Side-chain replacements in a minibinder against a DinB family protein

The target was a DinB family protein from Bacillales.

Target sequence: MRTILNMYNHLEWANQRILELLQSIEFENEKAIRLFSHILLAEQVWFTRLKGEDSSQISIWSDIDVAACAKIAKQNEESYSLLLKELTNSDLDLIISYKNSKGKEFVTSVGDILTHIALHGQYHRGQINQLVRRNGIEPVNIDYITLVR

Starting binder sequence: SVVFSKEQKERFLKLFRQGLALAKAKNGEVAPEQEAAAIRGARKVLEQGNLEKLIRQVKMVFSFDEKTVKRMRQMTLDEIADEMQGHLDENQ

Modelled complex:
Amino acid sequence: MRTILNMYNHLEWANQRILELLQSIEFENEKAIRLFSHILLAEQVWFTRLKGEDSSQISIWSDIDVAACAKIAKQNEESYSLLLKELTNSDLDLIISYKNSKGKEFVTSVGDILTHIALHGQYHRGQINQLVRRNGIEPVNIDYITLVR
Amino acid sequence: SVVFSKEQKERFLKLFRQGLALAKAKNGEVAPEQEAAAIRGARKVLEQGNLEKLIRQVKMVFSFDEKTVKRMRQMTLDEIADEMQGHLDENQ
Repeated sequence: MRTILNMYNHLEWANQRILELLQSIEFENEKAIRLFSHILLAEQVWFTRLKGEDSSQISIWSDIDVAACAKIAKQNEESYSLLLKELTNSDLDLIISYKNSKGKEFVTSVGDILTHIALHGQYHRGQINQLVRRNGIEPVNIDYITLVR
Repeated sequence: SVVFSKEQKERFLKLFRQGLALAKAKNGEVAPEQEAAAIRGARKVLEQGNLEKLIRQVKMVFSFDEKTVKRMRQMTLDEIADEMQGHLDENQ
């Protein structure tokens, strides 16, 4: 559990830094905002699956603005904080059954789902930094090691 | 918490493995590491005697609906194993 909790402390910190970057930009970067919304909507889909609920109504690609991203980020932080507070090490081996958007069924452990969410977010945050750099904006440091040192 | 006999735990785990095998045959995708995690998780919950977590794992593997889950909350481990066996018999 300690490593998972550290990964989610990083996720919250990294999402906040990206949010602040996107709020500070004078011109809209539609691709960067779309990637950030994807991170947050994917977090929401996976949270719904972790609860054993149907996620089919949640789109992971949507045209939402930075203000909506801020709301979803806060909602997700609250949701995952409550979930992680209740989890134990023995819960990480429990499985979740879920369907993807094509109706295909998968079985995945809680531990692997939680790991995927953190890694997925970081992958797309790297893409956001690349997009903003192409527009002459300094990327934000979102490296895990920066948080813990 | 509830203490289960060795025979009860072995019967439950045998049926749980068969449920995973049936799910794999129907869907084609239960990765070996996910199958191993599922068995390891079920064994831990059996040792803990946590019937609610066991019922949730059975629901996930056998795709039981919430009506069945509600009934299982009133069952013994052997009765839950009987439900699992009935599902396997129906799908073979």

All structures and binding outcomes here were computed, with no measurements behind them.

1. The first trial applied A37V/R40G to helix 2 of the starting binder. Ala37 had grazed target Asp93 and Ser109, while Arg40 had lain against Asp93 and formed a salt bridge with it. By the model's reckoning, the variant was a far weaker binder than the incumbent, the best design so far. It yielded no reliable bound structure. The lost charge pair or crowding by valine could have been responsible, but the two were not separated.

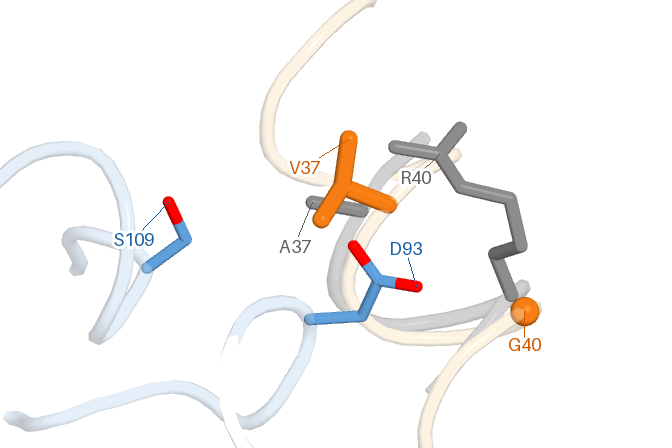
A37V/R40G beside target Asp93 and Ser109, with old side chains in gray, new ones in orange and target residues in blue. In every panel, a dashed line is a polar contact in that particular model; the text follows the consensus of the predictions, so the two can differ.

2. E29S/A38I changed the binder's loop residue Glu29, which had no steady target contact, and Ala38 in helix 2, which rested on target Ile95. The pair seemed to hurt predicted binding severely. No dependable pose emerged. One possible explanation was that isoleucine needed more room than the space over Ile95 offered.

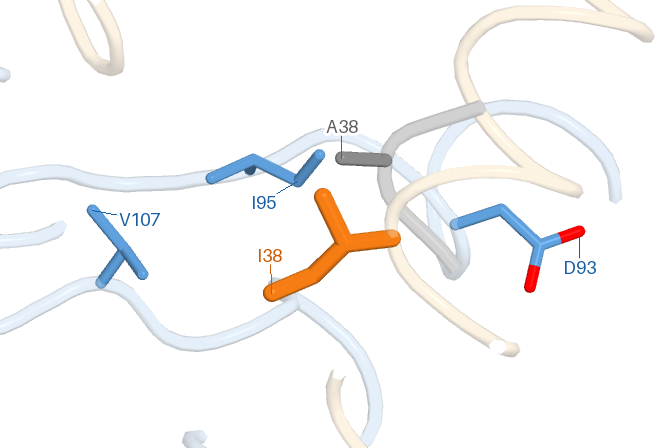
A38I with target Asp93, Ile95 and Val107.

3. A38V alone put a branched side chain where the binder's alanine had met target Ile95. Following this replacement, the binder was predicted to bind far more weakly, and its position on the target became uncertain. Adding just two methyl groups was enough, suggesting that helix 2 ran very close to the target here.

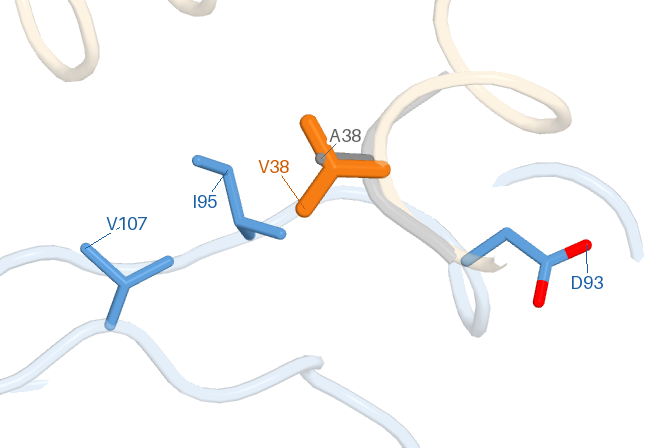
A38V laid onto the earlier design's pose, with target Asp93, Ile95 and Val107.

4. A37G removed the binder methyl group that brushed target Asp93 and Ser109. On evaluation, this variant was expected to bind much more weakly than the incumbent. It could not be placed with confidence. Such light contacts hardly explained the loss, although glycine's flexibility may have destabilized helix 2.

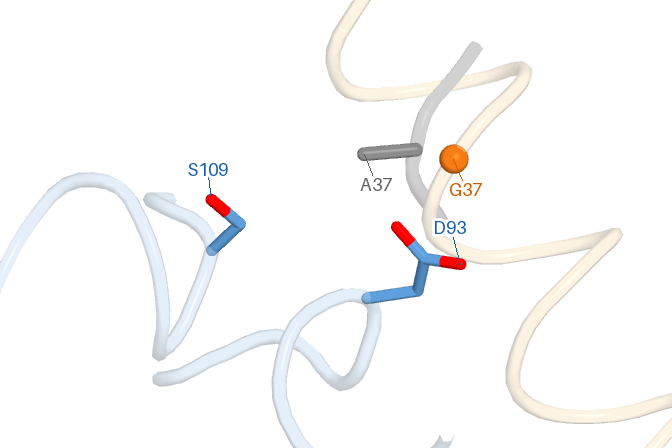
A37G with target Asp93 and Ser109.

5. Q34Y replaced a glutamine in binder helix 2 that lay against target Val107 and Thr108 and hydrogen-bonded to Asp112 and the Ser109 backbone. The model rated the variant a far weaker binder than the incumbent and gave no trustworthy complex. A rigid aromatic ring probably could not reproduce the hydrogen-bond geometry of the slender amide.

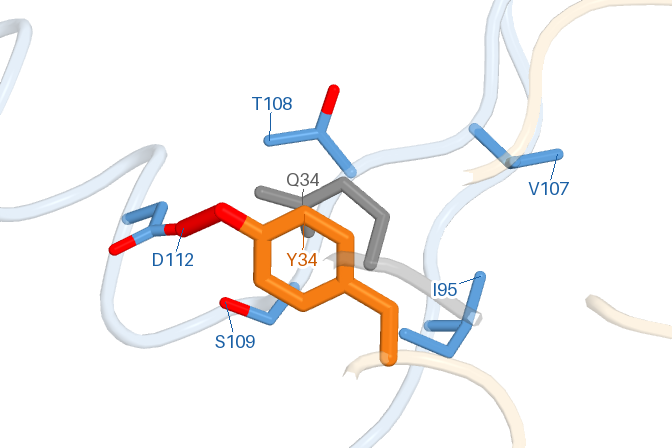
Q34Y with target Ile95, Val107, Thr108, Ser109 and Asp112.

6. G41S added a small polar side chain to helix 2, where the binder's Gly41 had only skimmed target Asp93 and Leu94. The replacement appeared to do great harm to computed binding, and no clear binding mode remained. Glycine may have mattered because it let the helix approach the target where even serine would not fit.

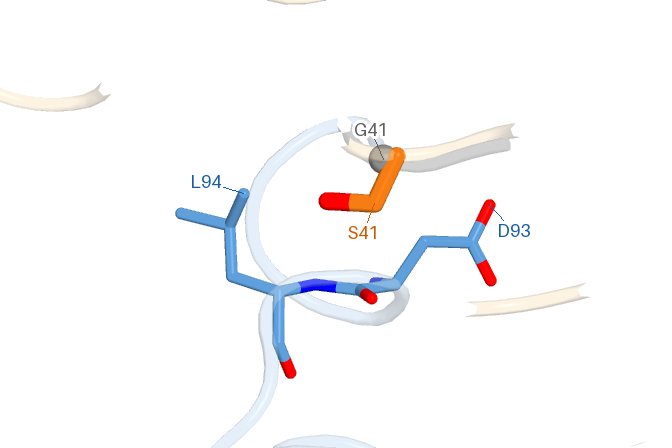
G41S laid onto the earlier design's pose, with target Asp93 and Leu94.

7. Q34Y/K53H again replaced the binder glutamine bonded to target Ser109 and Asp112, along with Lys53 in helix 3, which formed a salt bridge with target Asp91. Following these replacements, predicted binding was far weaker. The pose was unresolved. Since Q34Y alone had already caused a large loss, the trial said little about histidine at position 53.

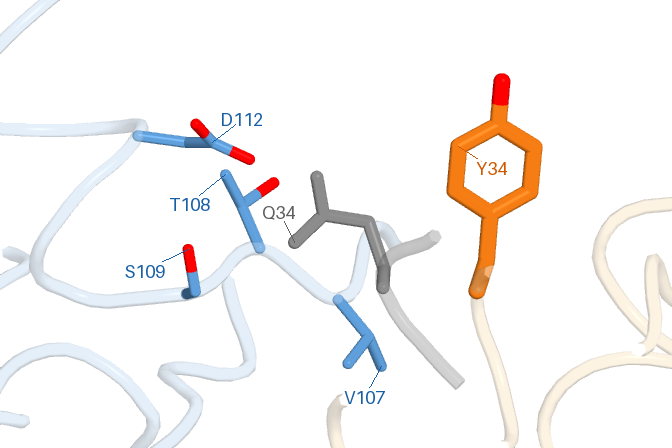
Q34Y laid onto the earlier design's pose, with target Val107, Thr108, Ser109 and Asp112.

8. M60V shortened a side chain in binder helix 3 that lay across the target strand residues Ile95, Ile96 and Ser97. Once evaluated, the variant was predicted to bind more strongly, and it became the incumbent. Val60 touched Ile95 and Ser97 and now reached target Val107 rather than Ile96. A compact hydrophobic group plausibly suited this strand surface, with less flexibility to give up on binding than methionine.

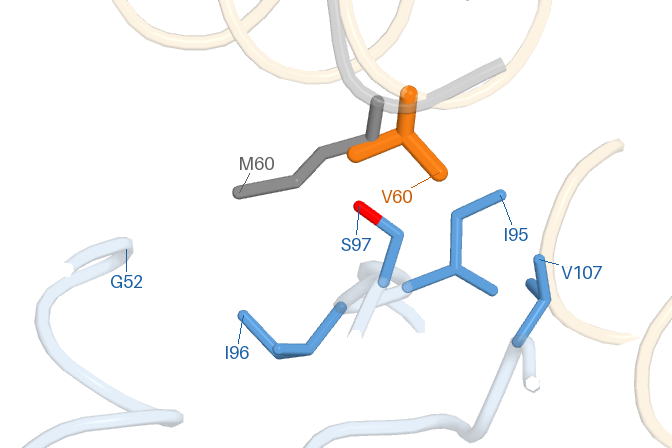
M60V with target Gly52, Ile95, Ile96, Ser97 and Val107.

9. E29D shortened the binder's loop glutamate, which in the M60V incumbent leaned on target Lys104 and formed a salt bridge with it. By the model's estimate, the variant was about as good a binder as the incumbent, which was retained. Asp29 kept both interactions, so the flexible lysine apparently accommodated an acid of either length.

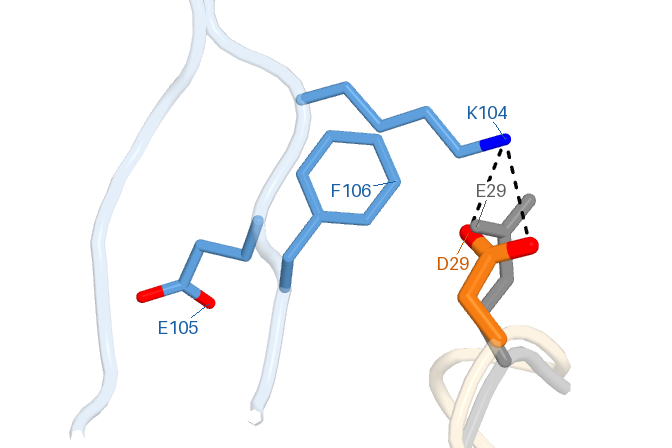
E29D with target Lys104, Glu105 and Phe106.

10. Q34H put an imidazole ring in place of the binder's Gln34, which now contacted target Thr108 and hydrogen-bonded to Asp112 and the Ser109 backbone. This seemed to hurt modelled binding badly. His34 touched Thr108 and Ser109 and still bonded to Asp112, but the hydrogen bond to the backbone was gone. Glutamine's advantage probably lay in satisfying both partners at once.

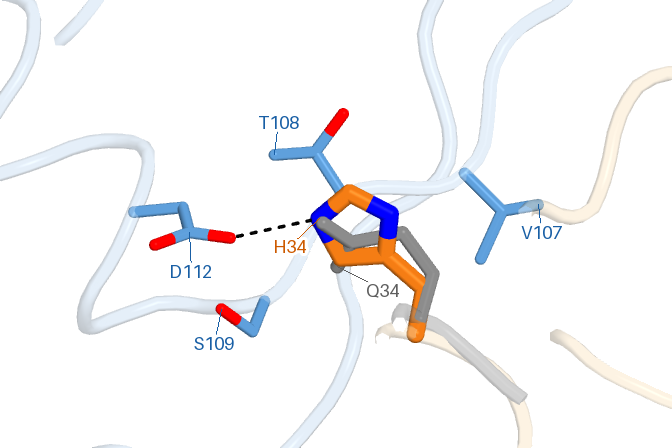
Q34H with target Val107, Thr108, Ser109 and Asp112.

11. K53G removed the binder side chain that paired with target Asp91. After this replacement, the binder was expected to hold the target far more weakly. No convincing complex was obtained. Loss of the salt bridge was a likely cause, though glycine could also have loosened helix 3.

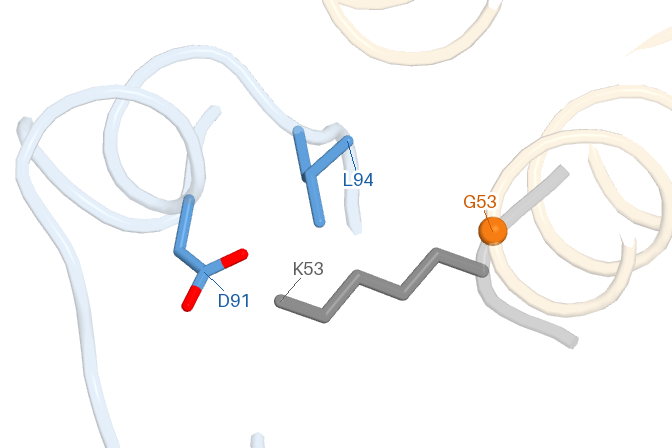
K53G with target Asp91 and Leu94.

12. K53M exchanged the same binder lysine, the partner of target Asp91, for an uncharged residue of similar reach. Evaluation put its predicted binding far below the incumbent's. Met53 settled against target Leu94, with no salt bridge. Because methionine suits helices well, the missing positive charge was the simplest explanation for both this result and the glycine one.

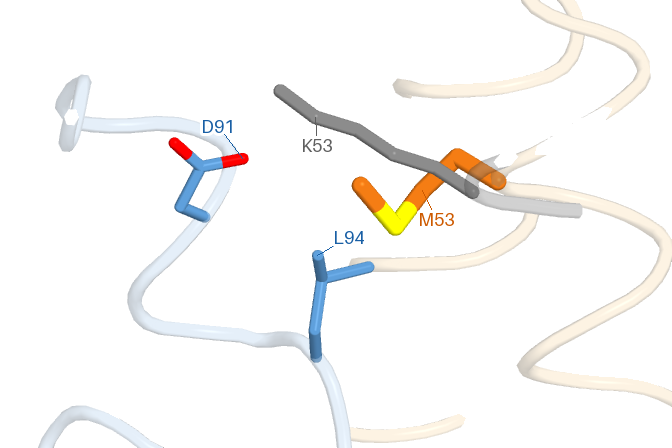
K53M with target Asp91 and Leu94.

13. Q34M/Q57M replaced two binder amides. Gln34 had bonded to target Ser109 and Asp112, while Gln57 in helix 3 had rested on target Leu94 and hydrogen-bonded to the Ile95 backbone. The model judged the variant a much weaker binder than the incumbent and could not position it reliably. Methionine presumably could not stand in for these hydrogen bonds, but the share of each replacement remained unknown.

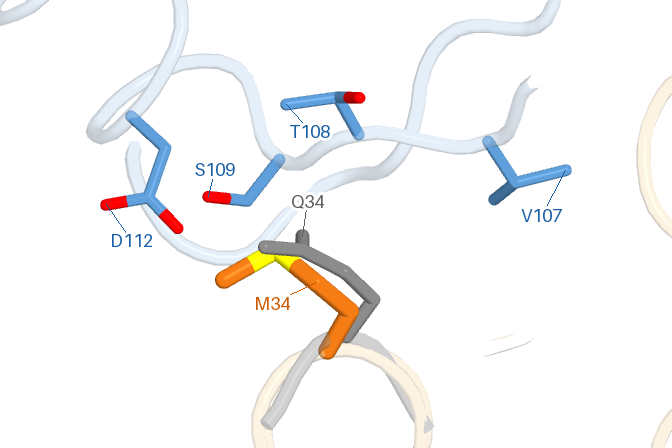
Q34M laid onto the earlier design's pose, with target Val107, Thr108, Ser109 and Asp112.

14. A38G deleted the helix 2 methyl group through which the binder's Ala38 touched target Ile95. The replacement seemed to help predicted binding and was carried forward with M60V. Gly38 only grazed target Asp93 and Ile95, but binder Val30 and Gln34 both regained contact with target Val107. Together with the losses for valine and isoleucine, this suggested that less bulk at position 38 let neighboring residues seat better.

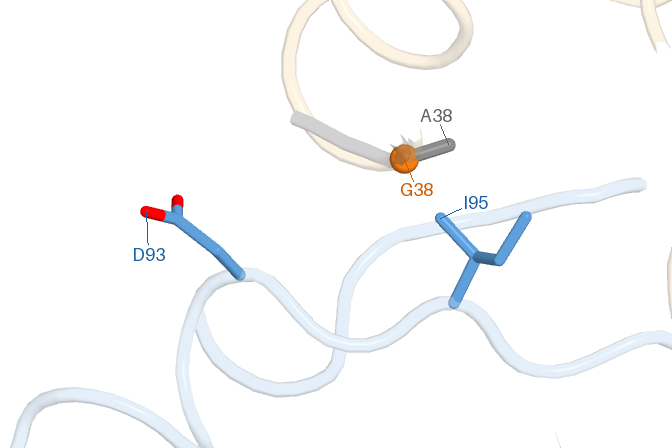
A38G with target Asp93 and Ile95.

15. V45W placed a large aromatic group in helix 2, where the binder's Val45 had made only slight contact with target Leu94. Following V45W, the binder was computed to bind more weakly, and valine was kept. Trp45 lay against target Ser90 and Leu94, while binder Gln48 lost its hydrogen bond to Ser90. The added packing apparently did not repay the disturbance to that polar contact.

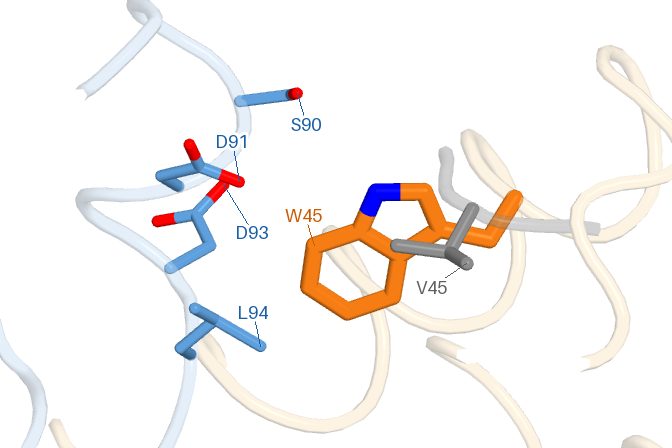
V45W with target Ser90, Asp91, Asp93 and Leu94.

16. G28V/V30I enlarged two binder loop residues: Gly28, which had no lasting target contact, and Val30, which touched target Val107. When evaluated, the variant was predicted to bind far more strongly, and it became the incumbent. Val28 lay against target Glu105 and Phe106, and Ile30 stayed on Val107. Between them, binder Glu29 gained contact with Phe106 and a backbone-to-backbone hydrogen bond with Glu105. Binder Gln34 added a hydrogen bond to target Ser109 but left Val107. Beta-branched residues favor extended backbones, so the loop may have aligned better with the target strand, although neither replacement was tested alone.

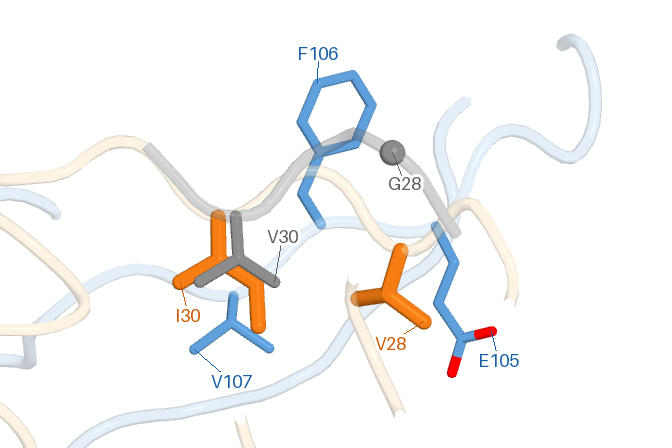
G28V/V30I with target Glu105, Phe106 and Val107, the old binder laid onto the new pose.

17. V28Y replaced the binder loop valine that contacted target Glu105 and Phe106. By the model's reckoning, the variant was a weaker binder than the incumbent. Tyr28 hydrogen-bonded to Glu105 and touched both it and target Val107, but no longer met Phe106. Valine's fit against that ring, or its backbone preference, was probably worth more than the new hydrogen bond.

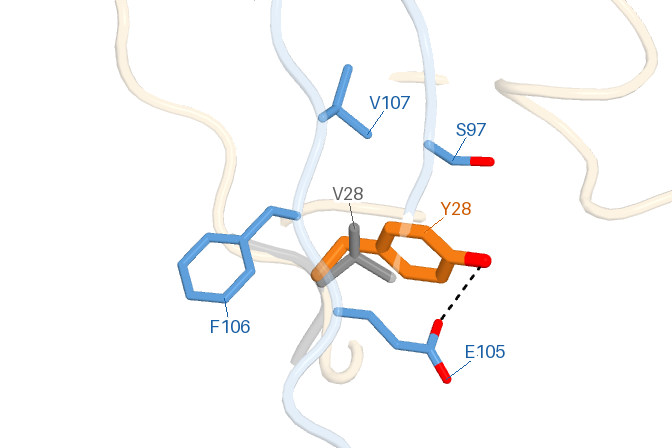
V28Y with target Ser97, Glu105, Phe106 and Val107.

The best design overall came from trial 16 and carried G28V/V30I/A38G/M60V. It was predicted to bind far more strongly than the starting binder, with a confidently modelled interface.

Final binder sequence: SVVFSKEQKERFLKLFRQGLALAKAKNVEIAPEQEAAGIRGARKVLEQGNLEKLIRQVKVVFSFDEKTVKRMRQMTLDEIADEMQGHLDENQ

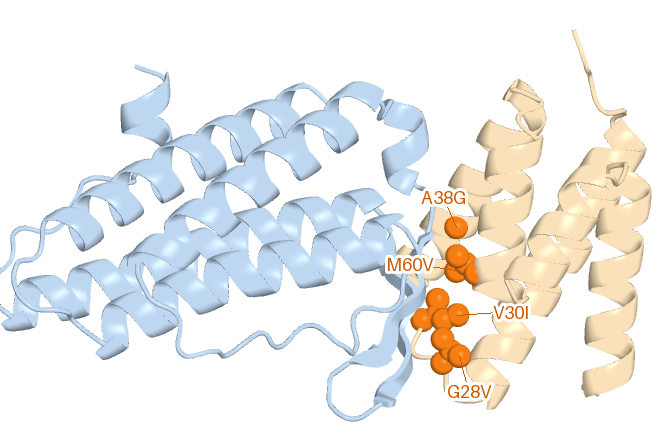
The whole final complex, with the target in pale blue, the binder in pale orange and side chains that differ from the start as orange spheres.

The predictions favored a binder loop running along the target strand from Lys104 to Val107. Binder Asn27 and Glu29 supplied backbone hydrogen bonds, while the branched hydrophobic Val28 and Ile30 covered target Glu105, Phe106 and Val107. On the target strand from Ile95 to Ser97, a compact valine at binder position 60 was preferred to methionine.

The favored design also kept its polar anchors. Binder Gln34 bonded to target Ser109 and Asp112, and positively charged Lys53 paired with target Asp91; every replacement tried at either position went with a large predicted loss. Binder Arg40 and Lys44 paired with target Asp93, Gln48 bonded to target Ser90, and Gln57 bonded to the backbone of target Ile95, though none of these four was varied alone.

Where binder helix 2 faced the target, the predictions favored very small residues: alanine at 37 and glycine at 38 and 41. They argued against added bulk at 38 or 41, glycine at 37, large aromatic rings at 28 or 45, and giving up the amide at 34 or the charge at 53, even in exchange for new packing.